Client: What is the target, and where does the binder sit?

Consultant: It is a TusE/DsrC/DsvC family sulfur relay protein from a Gammaproteobacteria bacterium. The site spans two helices and nearby loops. All structures and binding outcomes here come from computation, not measurement.

Client: The target reads: MTNIEQNTSYSPTGNNDSSDRAREVENWNIEQLMHNADQHGVDISDHHLDVIHFLRDYYVENGWPKKTHELTRLLDKKFKHIGGKRYLHQLFPQGPLTQGAQLAGLPALYNVVDRSFGTAH

The starting minibinder reads: SEEEELRALAAFFSRRFSPRQLRLYGRHQPYLRRSLEEIFAREAARRGISEEAAKKLFEEFLKELKKLA

This is the structural model for those sequences.
């Protein structure tokens, strides 16, 4: 179905194709990662980097989904083998989408509800 | 010498990052290569090492980093 891709994604910075998004985020580096991890109280592990790399690849390829819960479900499925959403919130206490994007050097998602406190929107 | 330069650049990384962090970065090189190269090249330039020499030294540094992982 060709319409499943219509108007389903966005870039907060206006970078509407993959090569523009790749260029947008190419300057992310270990020094940024270390600085941001200190601010969040996160001790970066292999699983943190796995999530960070997944989010970076996803954003470059697709942009962010307008329906944020679609990305939440995808993360839960992708990382089900290590505990899914519950474990992801242990890795990223302030939320895997919020903290994950920040640590990955990606633009923030609009209207994110990271469910660490059970709040729904 | 190139060996002395590589040791100095590797020592710079060891002062900047813990052994655990270096092993982690070695395991994730495909995604972190550009970042590692940028840091390496900046320090090499500060030491007066030519861009061409720094690129060759970086490839040797990556091999050592992979051995740690």
């Amino acid at each position: 179905m060709t319409n499943i891709e219509q108007n389903t994604s966005y870039s907060p910075t206006g970078n509407n194709d993959s090569s523009d998004r790749a260029r947008e985020v190419e300057n992310w580096n270990i020094e940024q990662l270390m600085h941001n991890a200190d601010q969040h109280g996160v001790d970066i592990s292999d699983h943190h980097l796995d999530v960070i790399h997944f989010l970076r690849d996803y954003y470059v390829e697709n942009g962010w989904p307008k329906k944020t819960h679609e990305l939440t479900r995808l993360l839960d499925k992708k990382f089900k083998h290590i505990g899914g959403k519950r474990y992801l919130h242990q890795l990223f206490p302030q939320g895997p989408l919020t903290q994950g994007a920040q640590l990955a050097g990606l633009p923030a998602l609009y209207n994110v509800v990271d469910r660490s406190f059970g709040t729904a929107h | 010498s190139e060996e002395e330069e590589l040791r100095a650049l590797a020592a710079f990384f060891s002062r900047r990052f813990s052994p655990r962090q270096l092993r982690l970065y070695g395991r994730h090189q495909p995604y972190l290569r550009r970042s590692l190269e940028e840091i390496f090249a900046r320090e090499a330039a500060r030491r007066g090492i030519s861009e061409e020499a720094a690129k060759k030294l970086f490839e040797e540094f990556l091999k050592e980093l992979k051995k740690l992982a």

The first step changes the binder by Y31D/R34H/S35D. In its third helix, Tyr31 touches target His53 and hydrogen-bonds to Asp57, Arg34 grazes target Glu26, and Ser35 meets target Asn29 and Ile30, bonding to the latter's backbone.

Consultant: The predicted loss is large, with no dependable binding arrangement. Adding aspartates beside an acidic surface may cause repulsion.

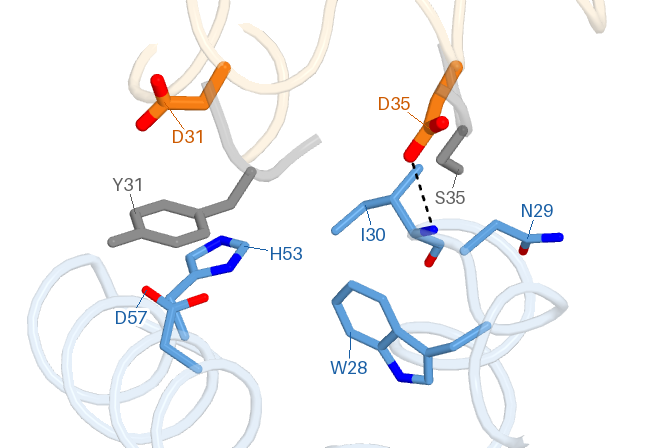
S35D and Y31D near target Trp28, Asn29, Ile30, His53 and Asp57, with old side chains gray, new ones orange and target residues blue. Throughout, dashed lines are the polar contacts of just the one model drawn; only those that persist from model to model count as bonds in the text.

Client: What about L24N/R27I, in the second helix? Leu24 nestles against target Ile44, Ser45, Asp46 and Leu49; Arg27 forms a salt bridge with that aspartate.

Consultant: That is a predicted loss. The binder sits differently, Asn24 bonds to the target's Ile44 backbone, and Ile27 finds no lasting partner. The new bond probably cannot replace the nonpolar contact and charge pairing.

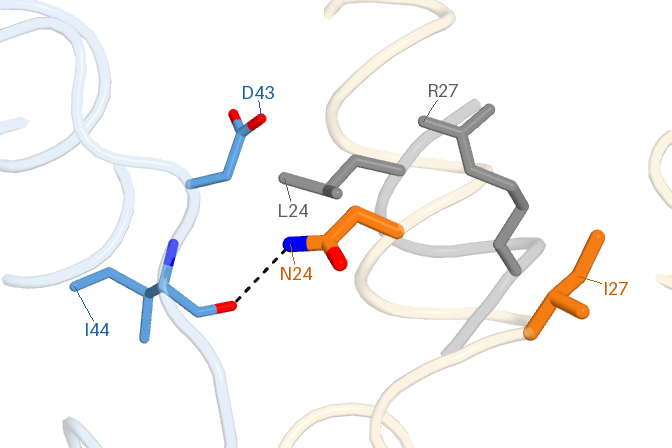
L24N and R27I near target Asp43 and Ile44, with the designs superimposed.

Client: And R16W? Arg16, in the first helix, only brushes target Glu31.

Consultant: A large predicted loss follows, and the binder's placement becomes uncertain. So light a contact hardly explains it, though charge or bulk may matter.

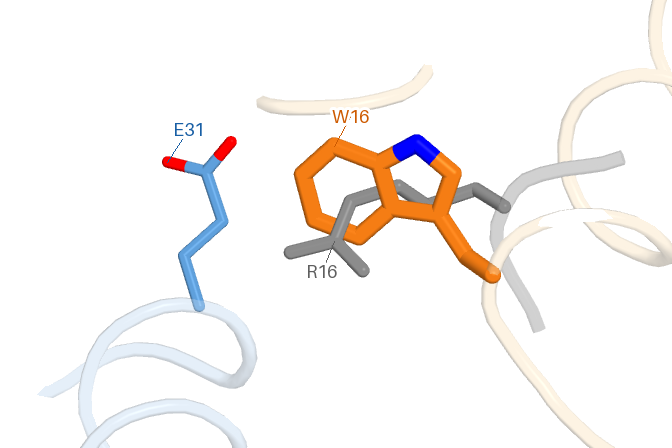
R16W beside target Glu31.

Client: L24Y/R42D alters that nestled leucine and the third helix's Arg42, which pairs with target Glu31.

Consultant: It brings a large predicted loss, without a reliable complex. Tyrosine may be too big, and aspartate could repel the glutamate.

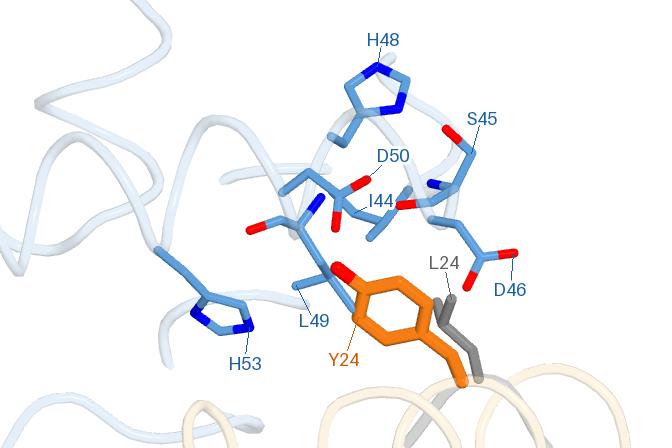
L24Y overlaid on the earlier complex, near target Ile44, Asp46 and Leu49.

Client: How about Q21S/Y31L? Gln21, in the second helix, touches target Met34; Tyr31 contacts target His53 and Asp57.

Consultant: The pair gives a large predicted loss and no credible docking. Both side chains shrink, but their effects cannot be separated.

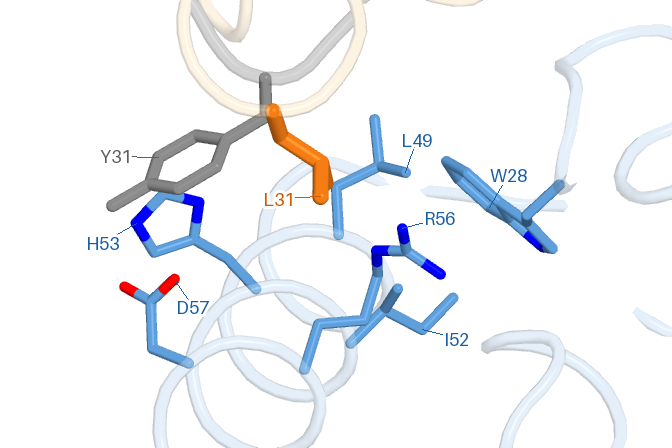
Y31L among target Trp28, Leu49, His53 and Asp57.

Client: Next is Y25F. Tyr25, in the second helix, rests against target Ile30.

Consultant: This is a predicted gain and becomes the current lead. Phe25 touches target Ile30 and Met34, while binder Phe17 adds target Glu31 and binder Ile39 adds target Ile30. Dropping the hydroxyl likely suits this greasy patch.

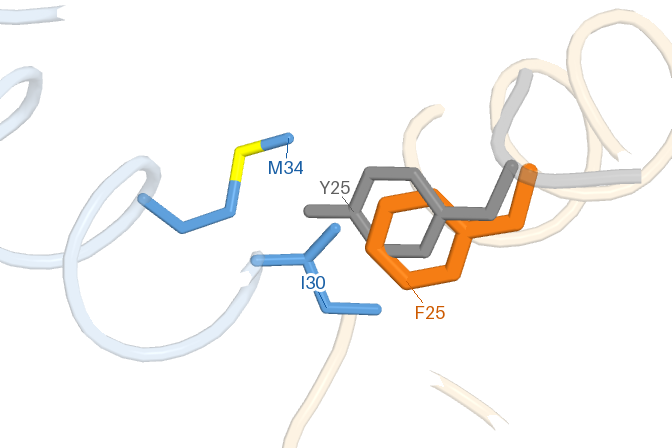
Y25F beside target Ile30 and Met34.

Client: Then R20L/L36I/I39V? In the second helix, Arg20 pairs with target Asp43 and bonds to the Ile44 backbone. In the third, Leu36 and Ile39 touch target Ile30, and Ile39 also meets target Glu31.

Consultant: Expect a large predicted loss. Leu20 and Ile36 have no stable partners, and Val39 keeps only target Glu31. Losing a polar anchor while uncovering target Ile30 probably adds up.

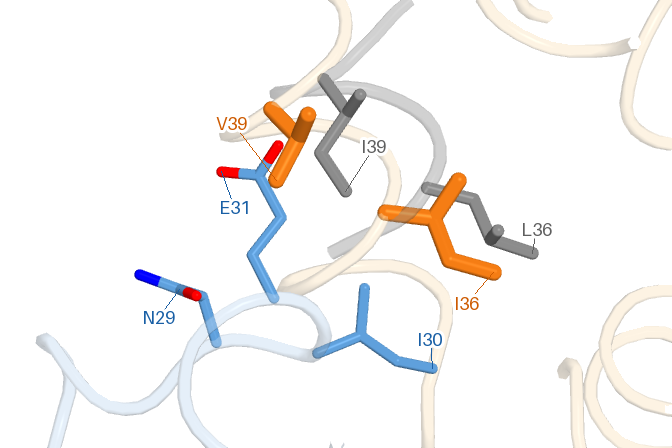
I39V and L36I near target Asn29, Ile30 and Glu31.

Client: F17Y/R20Q/I39F also replaces that arginine. Phe17, in a loop, and Ile39 each touch target Ile30 and Glu31.

Consultant: The result is a predicted loss. Tyr17 moves to target Met34, which binder Gln21 leaves; Gln20 holds nothing steadily, and Phe39 meets only target Glu31. The missing salt bridge and reduced cover of target Ile30 are plausible causes.

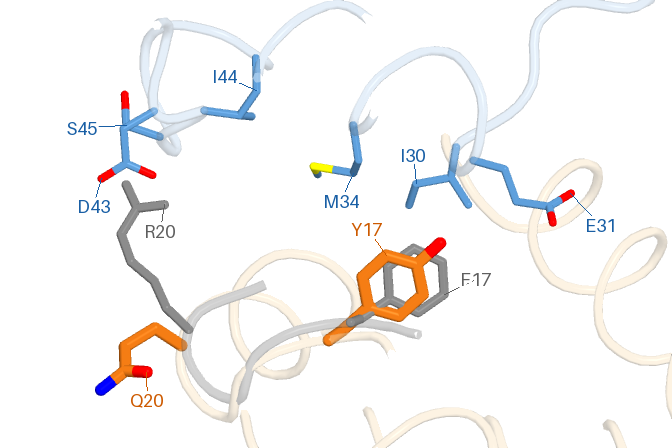
F17Y and R20Q near target Ile30, Glu31, Met34 and Asp43.

Client: What of S35W/R42Q? Ser35 bonds to the target's Ile30 backbone, and Arg42 pairs with target Glu31.

Consultant: There is a large predicted loss, with no trustworthy placement. Tryptophan may not fit the serine's space, and glutamine lacks the charge.

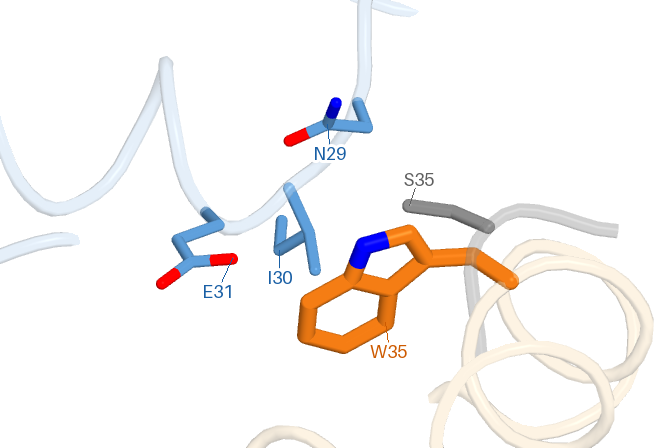
S35W beside target Asn29, Ile30 and Glu31.

Client: Consider F17Y/L24V. Phe17 touches target Ile30 and Glu31; Leu24 spans target Ile44, Ser45, Asp46 and Leu49.

Consultant: They produce a predicted loss. Tyr17 meets target Ile30 and Met34, binder Gln21 leaves that methionine, and Val24 reaches only target Ser45 and Leu49. Valine may be too short, although it is not tested alone.

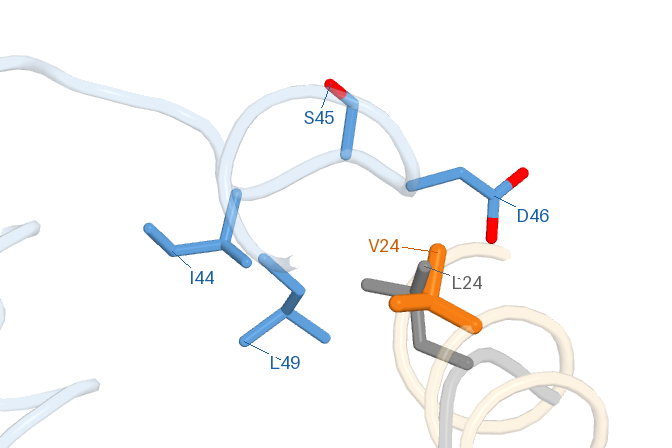
L24V beside target Ile44, Ser45, Asp46 and Leu49.

Client: Now F17Y/Q21L/H28Y. Phe17 has those same partners, Gln21 touches target Met34, and the loop's His28 bonds to target Asp46 and touches Leu49.

Consultant: A predicted gain makes this the current lead. Tyr17 keeps target Ile30, Leu21 meets target Ile44, and Tyr28 lies against target Trp28, Leu49 and His53, hydrogen-bonding to the last. Binder Tyr31 shifts from target His53 to Trp28 and Arg56, and binder Leu32 adds target Leu33. Broader nonpolar contact may help, but no single change can take the credit.

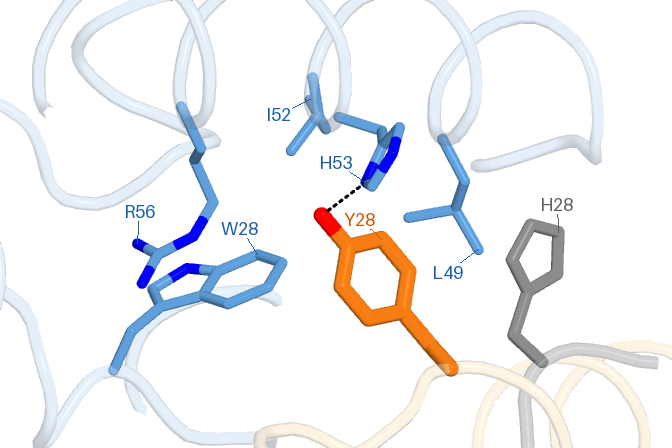
H28Y near target Trp28, Leu49 and His53, with the designs superimposed.

Client: Y28H/Y31L undoes one of those. Tyr28 contacts target Trp28, Leu49 and His53; Tyr31 now touches target Glu26, Trp28 and Arg56.

Consultant: It earns a predicted gain and takes over as the current lead. His28 regains its bond to target Asp46, Leu31 settles among target Trp28, Leu49, Ile52 and His53, and binder Arg16 pairs with target Glu31. Contacts to target Met34 from Phe25 and to target Leu33 from Leu32 lapse. Leucine seems to suit this largely nonpolar hollow, so its earlier loss may reflect Q21S or the different surroundings.

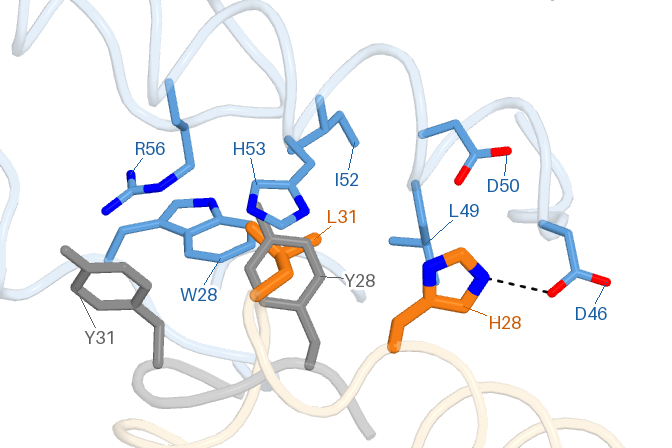
Y28H and Y31L near target Trp28, Asp46, Leu49, Ile52 and His53.

Client: What happens with L21F/S35D? Leu21 now touches target Met34, and Ser35 still bonds to the target's Ile30 backbone.

Consultant: The complex becomes uncertain, with a large predicted loss. Every replacement of Ser35 so far accompanies such a loss, suggesting a tight spot, though other changes always come along.

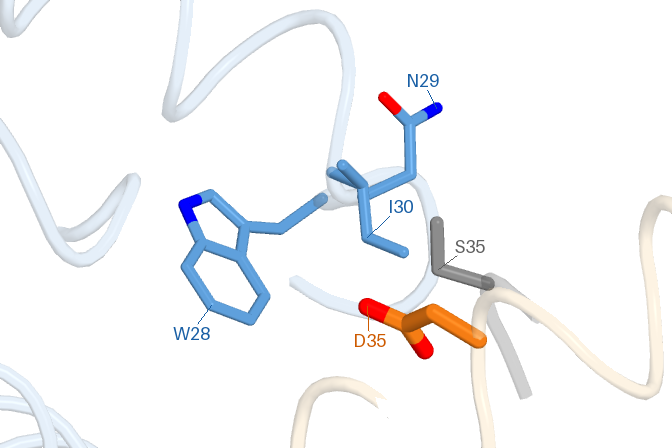
S35D near target Trp28, Asn29 and Ile30.

Client: And R20H/L31I? Arg20 holds target Asp43 and the Ile44 backbone; Leu31 fills the hollow beside target Ile52.

Consultant: This step shows a predicted loss. His20 keeps the backbone bond without the salt bridge, and Ile31 no longer reaches target Ile52. Either could be responsible.

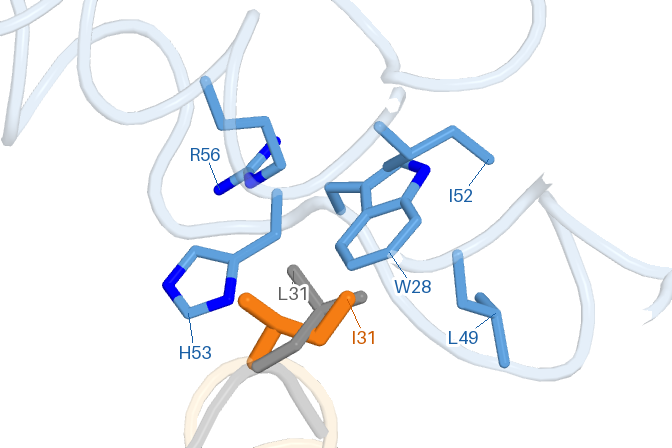
L31I among target Trp28, Leu49, Ile52 and His53.

Client: H28F comes alone. His28 bonds to target Asp46 and touches Leu49.

Consultant: It registers a predicted loss. Phe28 touches target Asp46, Leu49 and Asp50 but cannot hydrogen-bond. Histidine and tyrosine both do here, so a polar group on the ring probably matters.

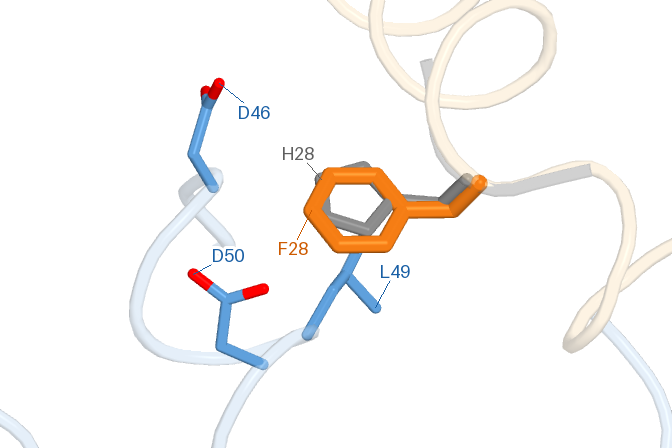
H28F beside target Asp46, Leu49 and Asp50.

Client: How does F25P fare? Phe25 leans on target Ile30.

Consultant: With a large predicted loss and no dependable docking. Proline removes the aromatic ring and probably distorts the binder's second helix.

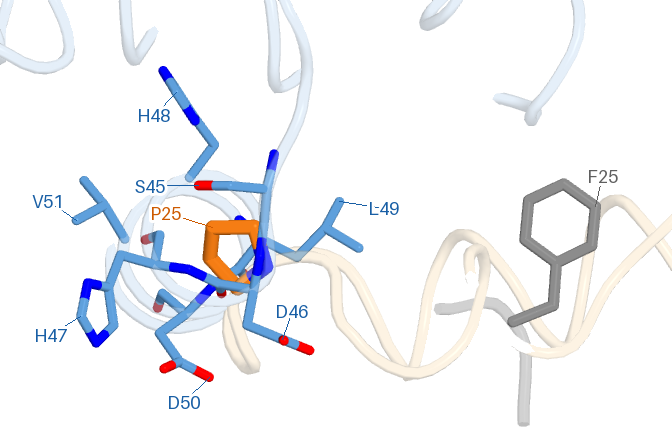
F25P overlaid on the earlier complex, near target Ser45, Asp46 and Leu49.

Client: Take R27K/L31T. Arg27 pairs with target Asp46; Leu31 contacts target Trp28, Leu49, Ile52 and His53.

Consultant: Here the predicted loss is large. Neither new residue holds a contact, and the binder shifts. Its Ile39 gains target Glu31, but Arg16 loses its salt bridge, Leu24 leaves target Ile44, and His28 loses its hydrogen bond. Threonine may be too small and polar, and lysine may not reproduce arginine's geometry.

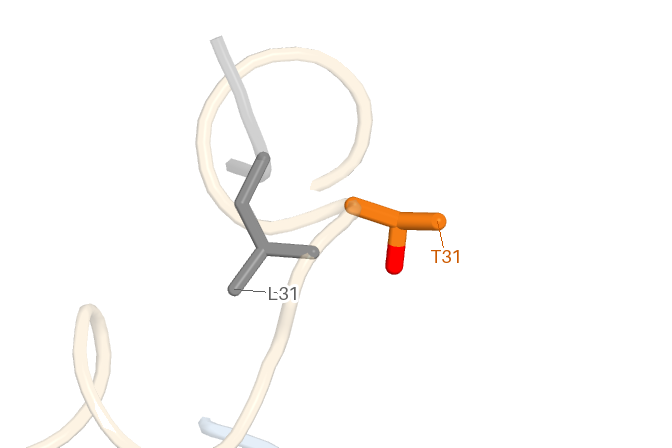
L31T, with the designs superimposed.

Client: What about Y17W/R42K? Tyr17 touches target Ile30, and Arg42 pairs with target Glu31.

Consultant: That amounts to a predicted loss. Trp17 and binder Ile39 trade target Ile30 for Glu31, and Lys42 has no steady partner. Binder Arg34 gains a salt bridge to target Glu26, apparently too little to compensate.

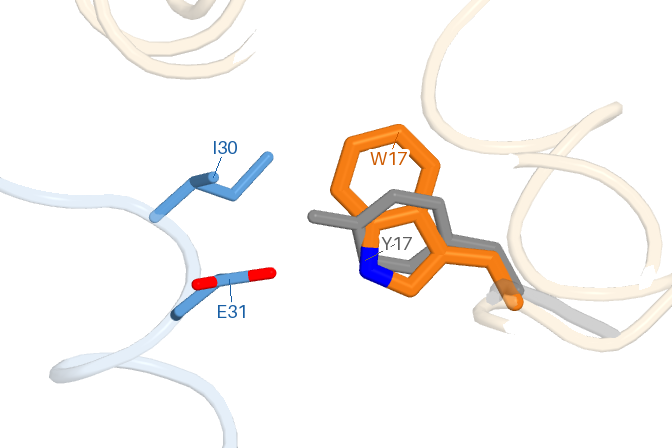
Y17W beside target Ile30 and Glu31.

Client: Which design is best overall?

Consultant: The current lead, carrying F17Y/Q21L/Y25F/Y31L. It shows a large predicted gain over the start and a confidently modelled interface.

Its sequence is: SEEEELRALAAFFSRRYSPRLLRLFGRHQPLLRRSLEEIFAREAARRGISEEAAKKLFEEFLKELKKLA

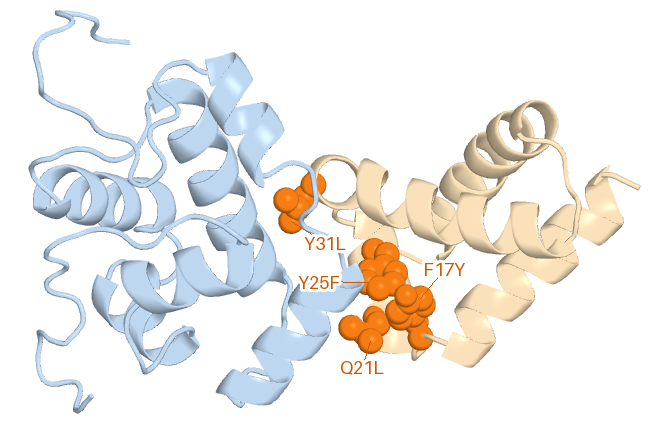
The final complex, with the target pale blue, the binder pale orange and side chains differing from the start as orange spheres.

Client: So what does this target want from a binder?

Consultant: The predictions favor nonpolar contact framed by arginines. Binder Tyr17, Phe25, Leu32, Leu36 and Ile39 cover target Ile30, and Leu21 meets target Met34. Leucine suits binder position 24, against target Ile44 and Leu49, and position 31, in the hollow by target Trp28 and Ile52. Binder Arg16 and Arg42 pair with target Glu31, Arg20 with target Asp43, and Arg27 with target Asp46. Position 28 favors a ring that can hydrogen-bond, and position 35 a small serine that reaches the target backbone.

They disfavor added acids, proline in the second helix, reshaping those two leucines, and replacing those arginines, even with lysine. Most of these preferences are inferred from combined changes; only those at binder positions 16, 25 and 28 have support from a change made alone.